The target is the biofilm development protein YmgB/AriR from Cyanophyceae, possibly a single domain of it. Its binding site is mostly helical, with short strand segments, and mixes hydrophobic side chains with polar and charged ones.

Target sequence: MAWLTPHKSGIAVQSLVEQIISTGQMSRKDHVQLTSAILSDQRITDGDRQQINRVFDYIQIGRLKLID

The starting binder is an antibody Fv: VH: QVQLQQPGAEVVKPGASVRLSCKASGYIFDFFIMNWVKQRPGQGLEWIGNILAIVDNINHNEKFKSKATLTADTSSSTAYMQLSSLTSDDSAVYYCARGLFLRRDYKYWGQGTTLTVSS VL: DVQMTQSPASLSVSVGETVTITCRASENKYAYFAWYQQKQGKSPQLLVYATSNLAAGVPSRFSGSGSGTQYSLKINSLQSEDFGSYYCQHGSFLGSTFGSGTKLEIK

Here is the predicted structure of the unmutated complex.
């Protein structure tokens, strides 16, 4: 389903994680978005939290390039 | 190569304050959590707190919340910990350690600063 | 917030023996477990992250396991360079807690 009124809230988490994993890259902006979502428990779902954890796993095994 | 450089020793008087430093190199400094850990002679490791500079997030062990102040200078890639109202109980080795992103496993450690609080 | 019970506090063993060190967390919420080795006069070194993954360069005689509130580090066929202190660590989004440590000494 397409968004009728785009927002920068929780829907960006899943799309952002998928983009980061598929490209193998995480920018400063991506980092801020993910970290802010984690620190704001009121706005993320358990599913979002699992997606963010996948990014952590990729960093842990060295499969992401961090871009400043 | 990721490196965390700490001064080897600091000697201070009771009641004073000291600012311990941890200079980082080899990575994008404010992308990673910097942790501080205390170890008194012959004792175990105690987590003091951490700072994630990219979003200005600071967390403390409640035991150290009034004792330790954590800051960072991204331009010099240096984390700081100020310890106030020093007593002999503050005599210890203080390590900085880098965690990954939001995980808490510390792959990289400084060599530690031995703080001696002595009159 | 999370309390860690690490046992044993010390252990005297011979080269070639197998040892197991355990940690129990008071809660299993958002648990992330790691294990560290510290040799006398040196900084701690990461051995195991995320419960069971060996850090780079760690010999395969080390293994981590656990779930819920109970976690273990096992050292098979102990070598002379394995003597030192071992610490478990529980991590969360906002903080960390170390176990009290296990001193592994040569018998």
């Amino acid at each position: 389903m397409a968004w009728l009124t785009p927002h920068k809230s929780g829907i960006a988490v899943q799309s952002l994680v998928e983009q980061i994993i598929s490209t193998g890259q995480m920018s400063r902006k991506d980092h801020v978005q993910l970290t802010s979502a984690i620190l704001s428990d009121q706005r993320i779902t358990d599913g979002d939290r699992q997606q963010i954890n996948r990014v952590f796993d990729y960093i842990q095994i060295g499969r992401l390039k961090l871009i400043d | 190569q990721v490196q965390l450089q700490q001064p080897g020793a600091e000697v201070v008087k009771p009641g004073a304050s000291v600012r311990l430093s941890c200079k980082a190199s080899g990575y994008i400094f404010d992308f990673f959590i910097m942790n501080w850990v205390k170890q008194r002679p012959g004792q175990g490791l105690e987590w003091i707190g951490n700072i994630l500079a990219i979003v200005d997030n600071i967390n403390h062990n409640e035991k150290f919340k009034s004792k330790a102040t954590l800051t960072a200078d991204t331009s010099s890639s240096t984390a700081y910990m100020q310890l106030s109202s020093l007593t002999s109980d503050d005599s210890a080795v203080y390590y900085c350690a880098r965690g990954l992103f939001l995980r808490r496993d510390y792959k990289y450690w400084g060599q530690g600063t031995t703080l001696t609080v002595s009159s | 917030d999370v309390q860690m019970t690490q046992s044993p506090a010390s252990l005297s063993v011979s080269v070639g023996e197998t040892v197991t060190i355990t940690c129990r967390a008071s809660e299993n919420k958002y648990a992330y477990f790691a294990w560290y080795q510290q040799k006398q006069g040196k900084s701690p070194q990461l051995l195991v992250y995320a419960t069971s993954n060996l850090a780079a360069g760690v010999p395969s005689r080390f293994s981590g396991s656990g779930s819920g509130t109970q976690y273990s580090l096992k050292i098979n066929s102990l070598q002379s360079e394995d003597f030192g202190s071992y610490y478990c660590q529980h991590g969360s989004f906002l903080g960390s807690t170390f176990g009290s440590g296990t001193k592994l000494e040569i018998k």

Residues are numbered sequentially along each chain, rather than by an antibody convention. All structures and outcomes here are computed predictions, untested by experiment. Each variant is made from, and compared with, the incumbent, the best design up to that point.

## Variant 1: light-chain F93Y

From what the model says, light-chain F93Y likely enhances binding. In CDR-L3, Phe93 rests against the target's Ile38, whereas Tyr93 touches both Ile38 and Leu39. Tyrosine keeps the aromatic ring, and the wider coverage of this hydrophobic patch may explain the gain. The edit is carried forward.

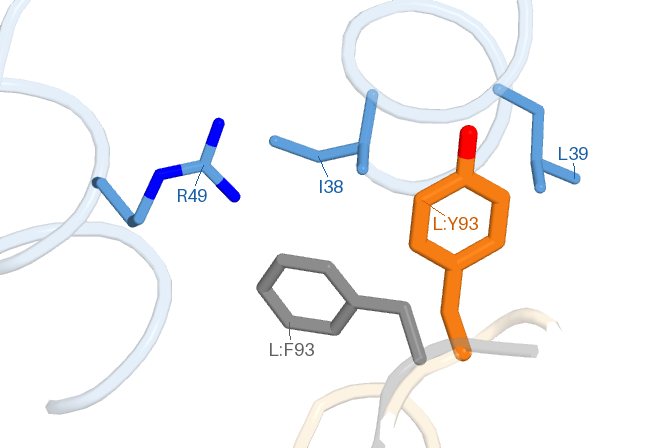
Light-chain F93Y beside the target's Ile38, Leu39 and Arg49, with the old side chain gray, the new one orange and target residues blue. Dashes in these pictures mark polar contacts in a single prediction; the text counts only contacts that most of the models share.

## Variant 2: heavy-chain R104N

For heavy-chain R104N, the predicted binding outlook is positive. Neither arginine nor asparagine makes a lasting target contact from this CDR-H3 position, so the contacts do not explain the gain. A shorter, uncharged side chain may suit the loop itself. Asn104 joins Tyr93 in the incumbent.

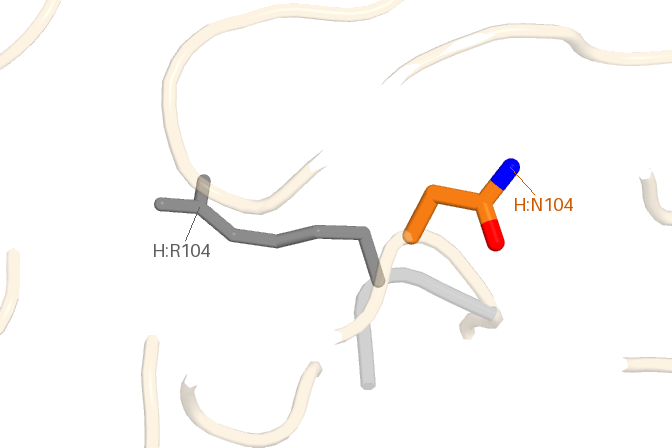
Heavy-chain R104N, with no target residue near enough to be drawn.

## Variant 3: light-chain Y93M

With light-chain Y93M, the modelled complex weakens. In the incumbent, Tyr93 lies against the target's Leu39, but Met93 only grazes Thr35, Ile38 and Leu39. Heavy-chain Phe101 also leaves those three residues for Met26 and His31. A flexible chain seems a poor substitute for a flat ring here, and Tyr93 stays.

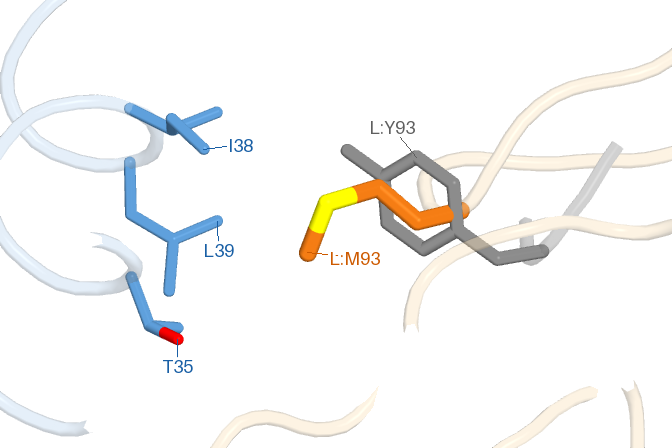
Light-chain Y93M near the target's Thr35, Ile38 and Leu39.

## Variant 4: light-chain Y93W

Predicted binding after light-chain Y93W is on par with that of the incumbent. Trp93 meets the target's Ile38 in place of Leu39, trading one hydrophobic partner for another. The position appears to have room for a larger ring without profiting from it, so Tyr93 is retained.

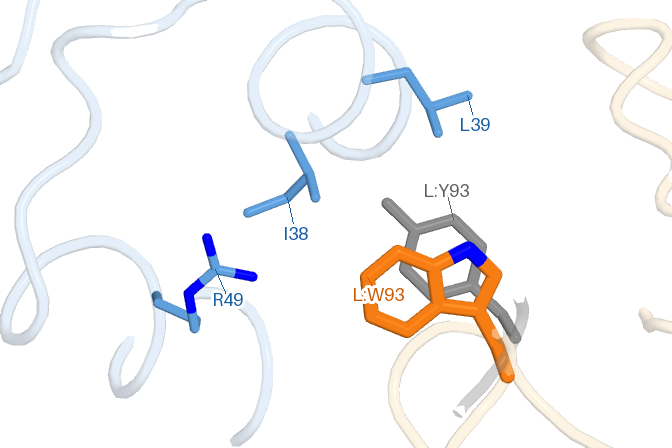
Light-chain Y93W with the target's Ile38, Leu39 and Arg49.

## Variant 5: light-chain Y32L

The light-chain Y32L variant may well bind more tightly than the incumbent, according to the model. In CDR-L1, Tyr32 merely brushes the target's Asn53, and Leu32 has no stable contact. Elsewhere, heavy-chain Asp30 gains packing against Arg28 and heavy-chain Leu52 against His31, while heavy-chain Leu102 leaves Ile38. The smaller side chain may let the Fv settle differently. The edit is kept.

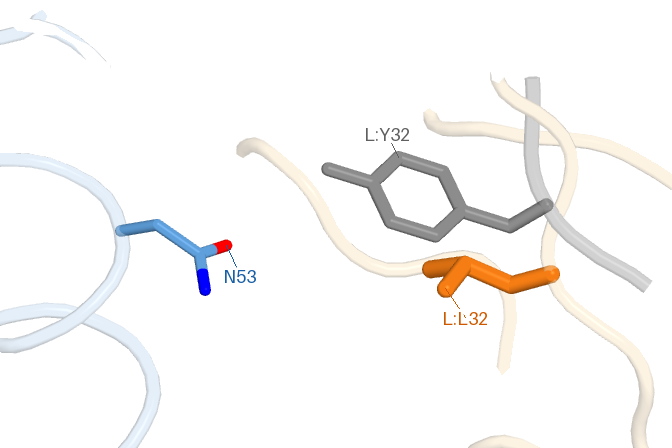
Light-chain Y32L near the target's Asn53.

## Variant 6: heavy-chain R103A

The model indicates that heavy-chain R103A likely diminishes binding sharply. Arg103, in CDR-H3, forms a salt bridge with the target's Asp57. Ala103 lies against Phe56 but has no charge to offer the carboxylate, and both contacts gained with Y32L disappear. The missing ion pair is the probable cause, and Arg103 stays.

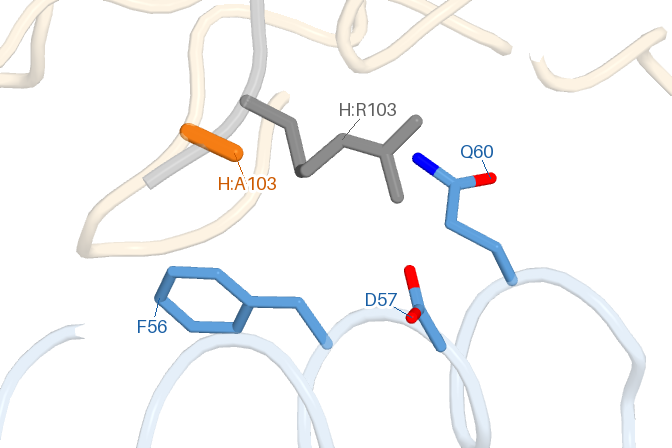
Heavy-chain R103A beside the target's Phe56, Asp57 and Gln60.

## Variant 7: heavy-chain F101G

Heavy-chain F101G has a strongly negative predicted binding outlook. From CDR-H3, Phe101 spans the target's Thr35, Ile38, Leu39 and Phe56, while Gly101 scarcely reaches Phe56. Heavy-chain Leu102 and Arg103 both pick up contact with Phe56, apparently without making up for the ring. Glycine probably leaves a hydrophobic gap and loosens the loop. Phe101 is retained.

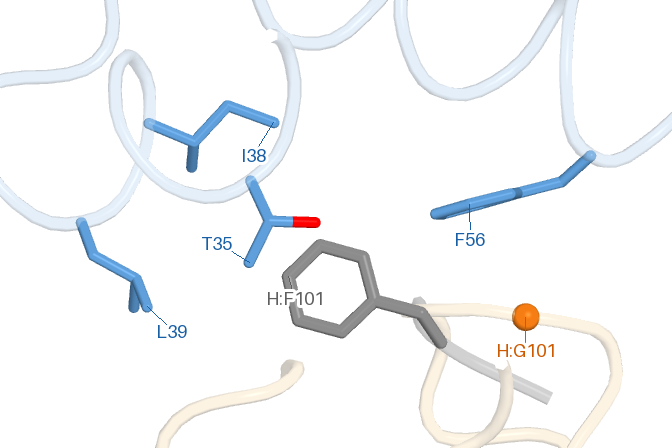
Heavy-chain F101G with the target's Thr35, Ile38, Leu39 and Phe56.

## Variant 8: heavy-chain K107D

Owing to heavy-chain K107D, the complex is predicted to weaken greatly. Lys107, near the end of CDR-H3, has no persistent target contact, and Asp107 just skims the target's Gln60. Packing against Arg28, His31 and Leu39 is rearranged or lost elsewhere. Direct contacts explain little here, though reversing the charge may disturb the loop's base. The incumbent stands.

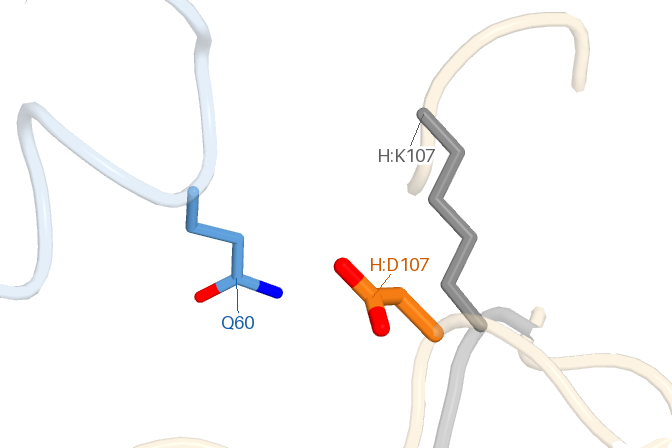
Heavy-chain K107D near the target's Gln60.

## Variant 9: heavy-chain L102V

After heavy-chain L102V, computed binding is far worse than that of the incumbent. In CDR-H3, Leu102 reaches the target's Ile52 and Asn53, whereas Val102 sits against Ile38 and Phe56. Valine is still hydrophobic, but it is shorter and branches next to the backbone, which suggests that reach and shape matter here. Leu102 stays.

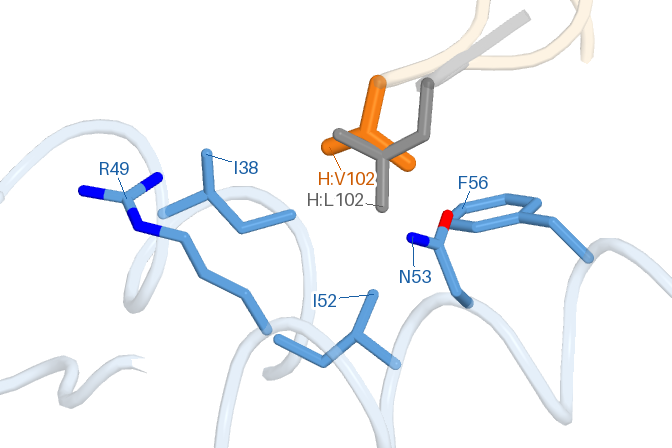
Heavy-chain L102V among the target's Ile38, Ile52, Asn53 and Phe56.

## Variant 10: heavy-chain D105Y

Taken alone, heavy-chain D105Y is expected to bind about as tightly as the incumbent. Asp105, in CDR-H3, hydrogen-bonds to the target's Gln60, and Tyr105 leans on the same residue instead. Heavy-chain Arg103 gains contact with Phe56 as heavy-chain Leu52 loses His31. The hydrogen bond appears replaceable by packing, but with no gain the edit is not adopted.

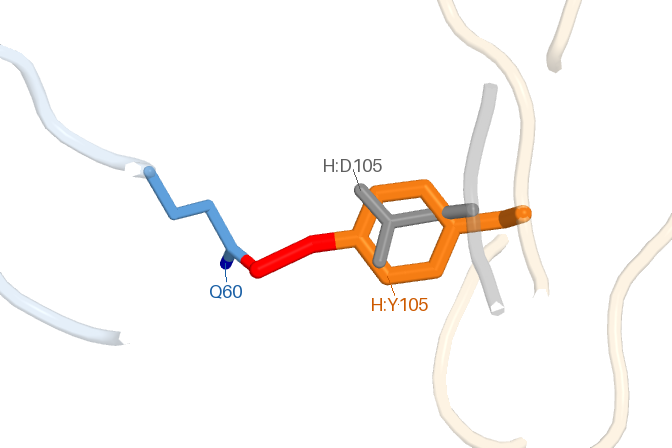
Heavy-chain D105Y beside the target's Gln60.

## Variant 11: heavy-chain I28T

By the model's account, heavy-chain I28T likely reduces binding greatly. In CDR-H1, Ile28 rests on Leu66 and Asp68 at the target's C-terminus. The smaller, more polar Thr28 loses Leu66 and makes only glancing contact with the target's Arg28 and Asp68. Heavy-chain Val55 and Leu100 also slip from Val32 and Ile59, respectively, suggesting that isoleucine steadies the wider interface. Ile28 is retained.

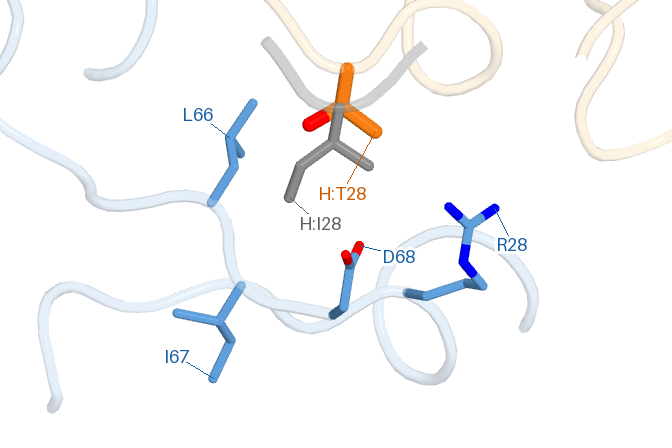
Heavy-chain I28T with the target's Arg28, Leu66, Ile67 and Asp68.

## Variant 12: heavy-chain L100F

The modelled binding outlook for heavy-chain L100F is strongly negative. Leu100, in CDR-H3, fits against the target's Phe56, Ile59 and Gln60, and Phe100 keeps only Phe56 and Ile59. Heavy-chain Asp30 and Ile54 lose packing against Arg28, and heavy-chain Leu52 loses His31. The bulkier, rigid ring may push the partners out of register. Leu100 stays.

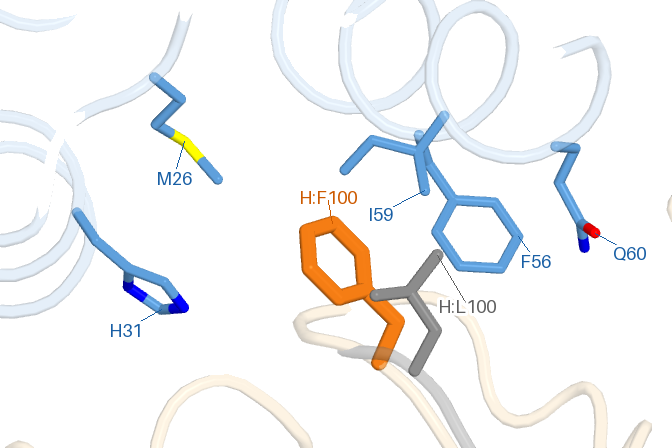
Heavy-chain L100F near the target's His31, Phe56, Ile59 and Gln60.

## Variant 13: heavy-chain L102Y

With heavy-chain L102Y, the computed complex becomes much weaker. Tyr102 keeps leucine's contacts with the target's Ile52 and Asn53, adds Ile38, Arg49 and Phe56, and hydrogen-bonds to Arg49. Yet light-chain Tyr93 loses Leu39, and the contacts gained with Y32L vanish. Extra local contact apparently comes at the expense of the overall fit. Since valine also fares poorly, leucine's size and shape seem well matched, and it remains.

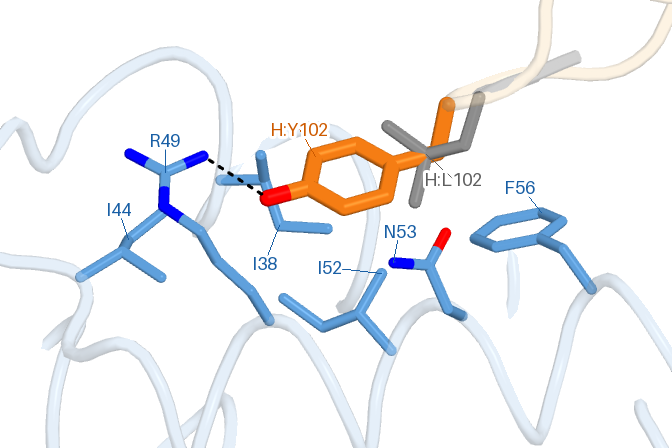
Heavy-chain L102Y among the target's Ile38, Arg49, Ile52, Asn53 and Phe56.

## Variant 14: light-chain Y49D

Modelled binding after light-chain Y49D is about level with that of the incumbent. The framework residue Tyr49 lightly touches the target's Gln60 and Ile61, and Asp49 brushes only Gln60. Light-chain Tyr93 also loses Leu39. So marginal a contact at position 49 may explain why a large change in chemistry is tolerated. The incumbent is unchanged.

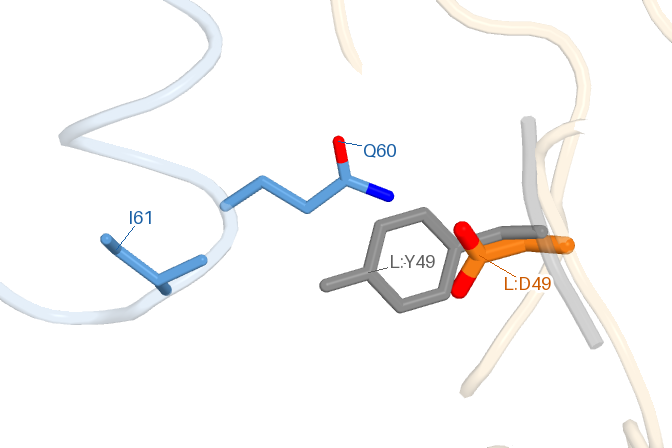
Light-chain Y49D near the target's Gln60 and Ile61.

## Variant 15: heavy-chain V55S

The heavy-chain V55S variant may well bind far less tightly than the incumbent, the model suggests. In CDR-H2, Val55 makes a hydrophobic contact with the target's Val32. Ser55 gives this up and only grazes Leu39, which light-chain Tyr93 no longer holds. A small hydroxyl side chain is probably ill suited to this nonpolar stretch of helix. Val55 is retained.

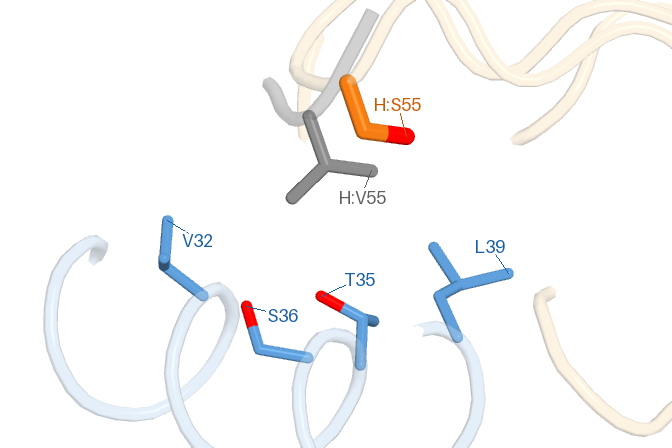
Heavy-chain V55S with the target's Val32, Thr35, Ser36 and Leu39.

## Variant 16: heavy-chain R103P

From what the model says, heavy-chain R103P likely diminishes binding severely. The salt bridge to the target's Asp57 is gone, and Pro103 finds no stable partner. New contacts from heavy-chain Phe101 to Leu34 and Ile52 do not appear to compensate. Proline may also distort the loop, but the similar result with alanine points to the lost charge pair as the common cause. Arg103 stays.

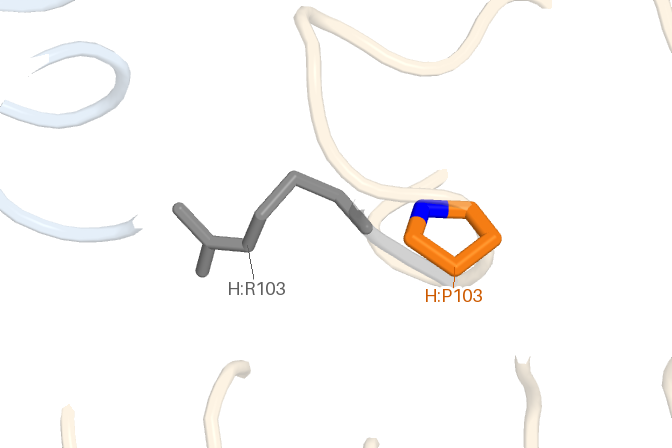
Heavy-chain R103P, with the old binder laid onto the new pose and no target residue near enough to be drawn.

## Variant 17: heavy-chain F101H

For heavy-chain F101H, the predicted binding outlook is strongly negative. His101 hydrogen-bonds to the target's His31 and Thr35 and lies against His31 and Phe56, but it gives up phenylalanine's contacts with Ile38 and Leu39. Together with the glycine result, this suggests that the site needs hydrophobic bulk, which a polar ring cannot replace even with new hydrogen bonds. Phe101 remains.

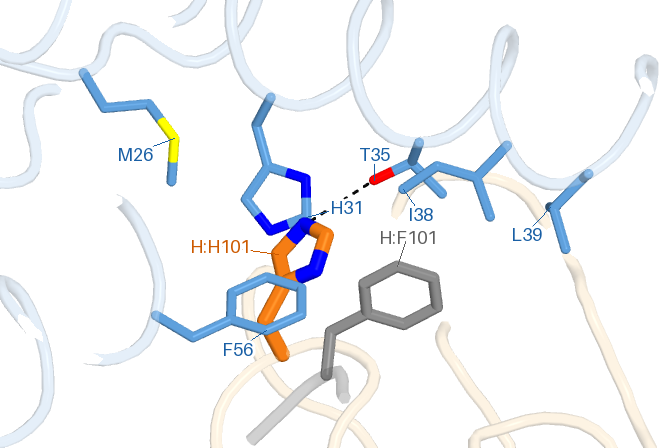
Heavy-chain F101H among the target's His31, Thr35, Ile38, Leu39 and Phe56.

## The final design

The best design overall carries light-chain F93Y, heavy-chain R104N and light-chain Y32L. It is predicted to bind far better than the starting Fv, and its interface is modelled with confidence. Of the edited residues, only Tyr93 stays in steady contact with the target.

Final sequence: VH: QVQLQQPGAEVVKPGASVRLSCKASGYIFDFFIMNWVKQRPGQGLEWIGNILAIVDNINHNEKFKSKATLTADTSSSTAYMQLSSLTSDDSAVYYCARGLFLRNDYKYWGQGTTLTVSS VL: DVQMTQSPASLSVSVGETVTITCRASENKYALFAWYQQKQGKSPQLLVYATSNLAAGVPSRFSGSGSGTQYSLKINSLQSEDFGSYYCQHGSYLGSTFGSGTKLEIK

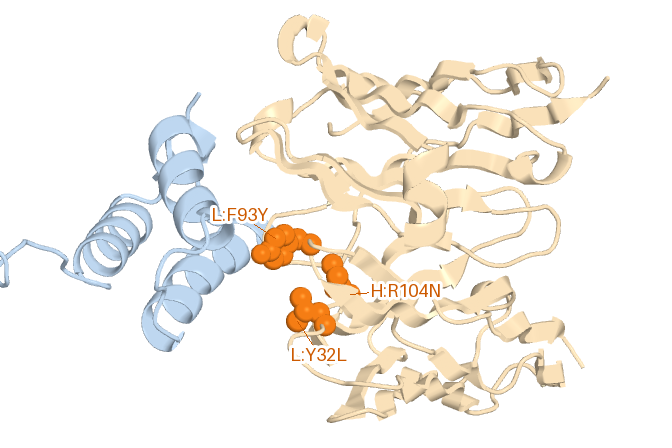
The whole final complex, with the target pale blue, the binder pale orange and side chains that differ from the start as orange spheres.

## What this target wants from a binder

The predictions favor a closely fitted hydrophobic core from CDR-H3. Heavy-chain Phe101 covers the target's Thr35, Ile38, Leu39 and Phe56, flanked by Leu100 against Phe56, Ile59 and Gln60 and by Leu102 against Ile52 and Asn53. Beside them, heavy-chain Arg103 supplies a positive charge for the target's Asp57.

Around this core, the models favor aliphatic side chains at heavy-chain 28 and 55, facing the target's Leu66 and Val32, and tyrosine or tryptophan at light-chain 93. Heavy-chain Phe31, Phe32 and Ile54, and the salt bridge from heavy-chain Asp30 to the target's Arg28, also contribute contacts, though no variant tests them. Away from direct contact, light-chain Leu32 and heavy-chain Asn104 are preferred, while heavy-chain 105 and light-chain 49 tolerate the changes tried.

The predictions argue against removing the charge at heavy-chain 103 or reversing it at 107, against aromatic rings at heavy-chain 100 and 102, and against shrinking the hydrophobic anchors or making them polar, even in exchange for hydrogen bonds.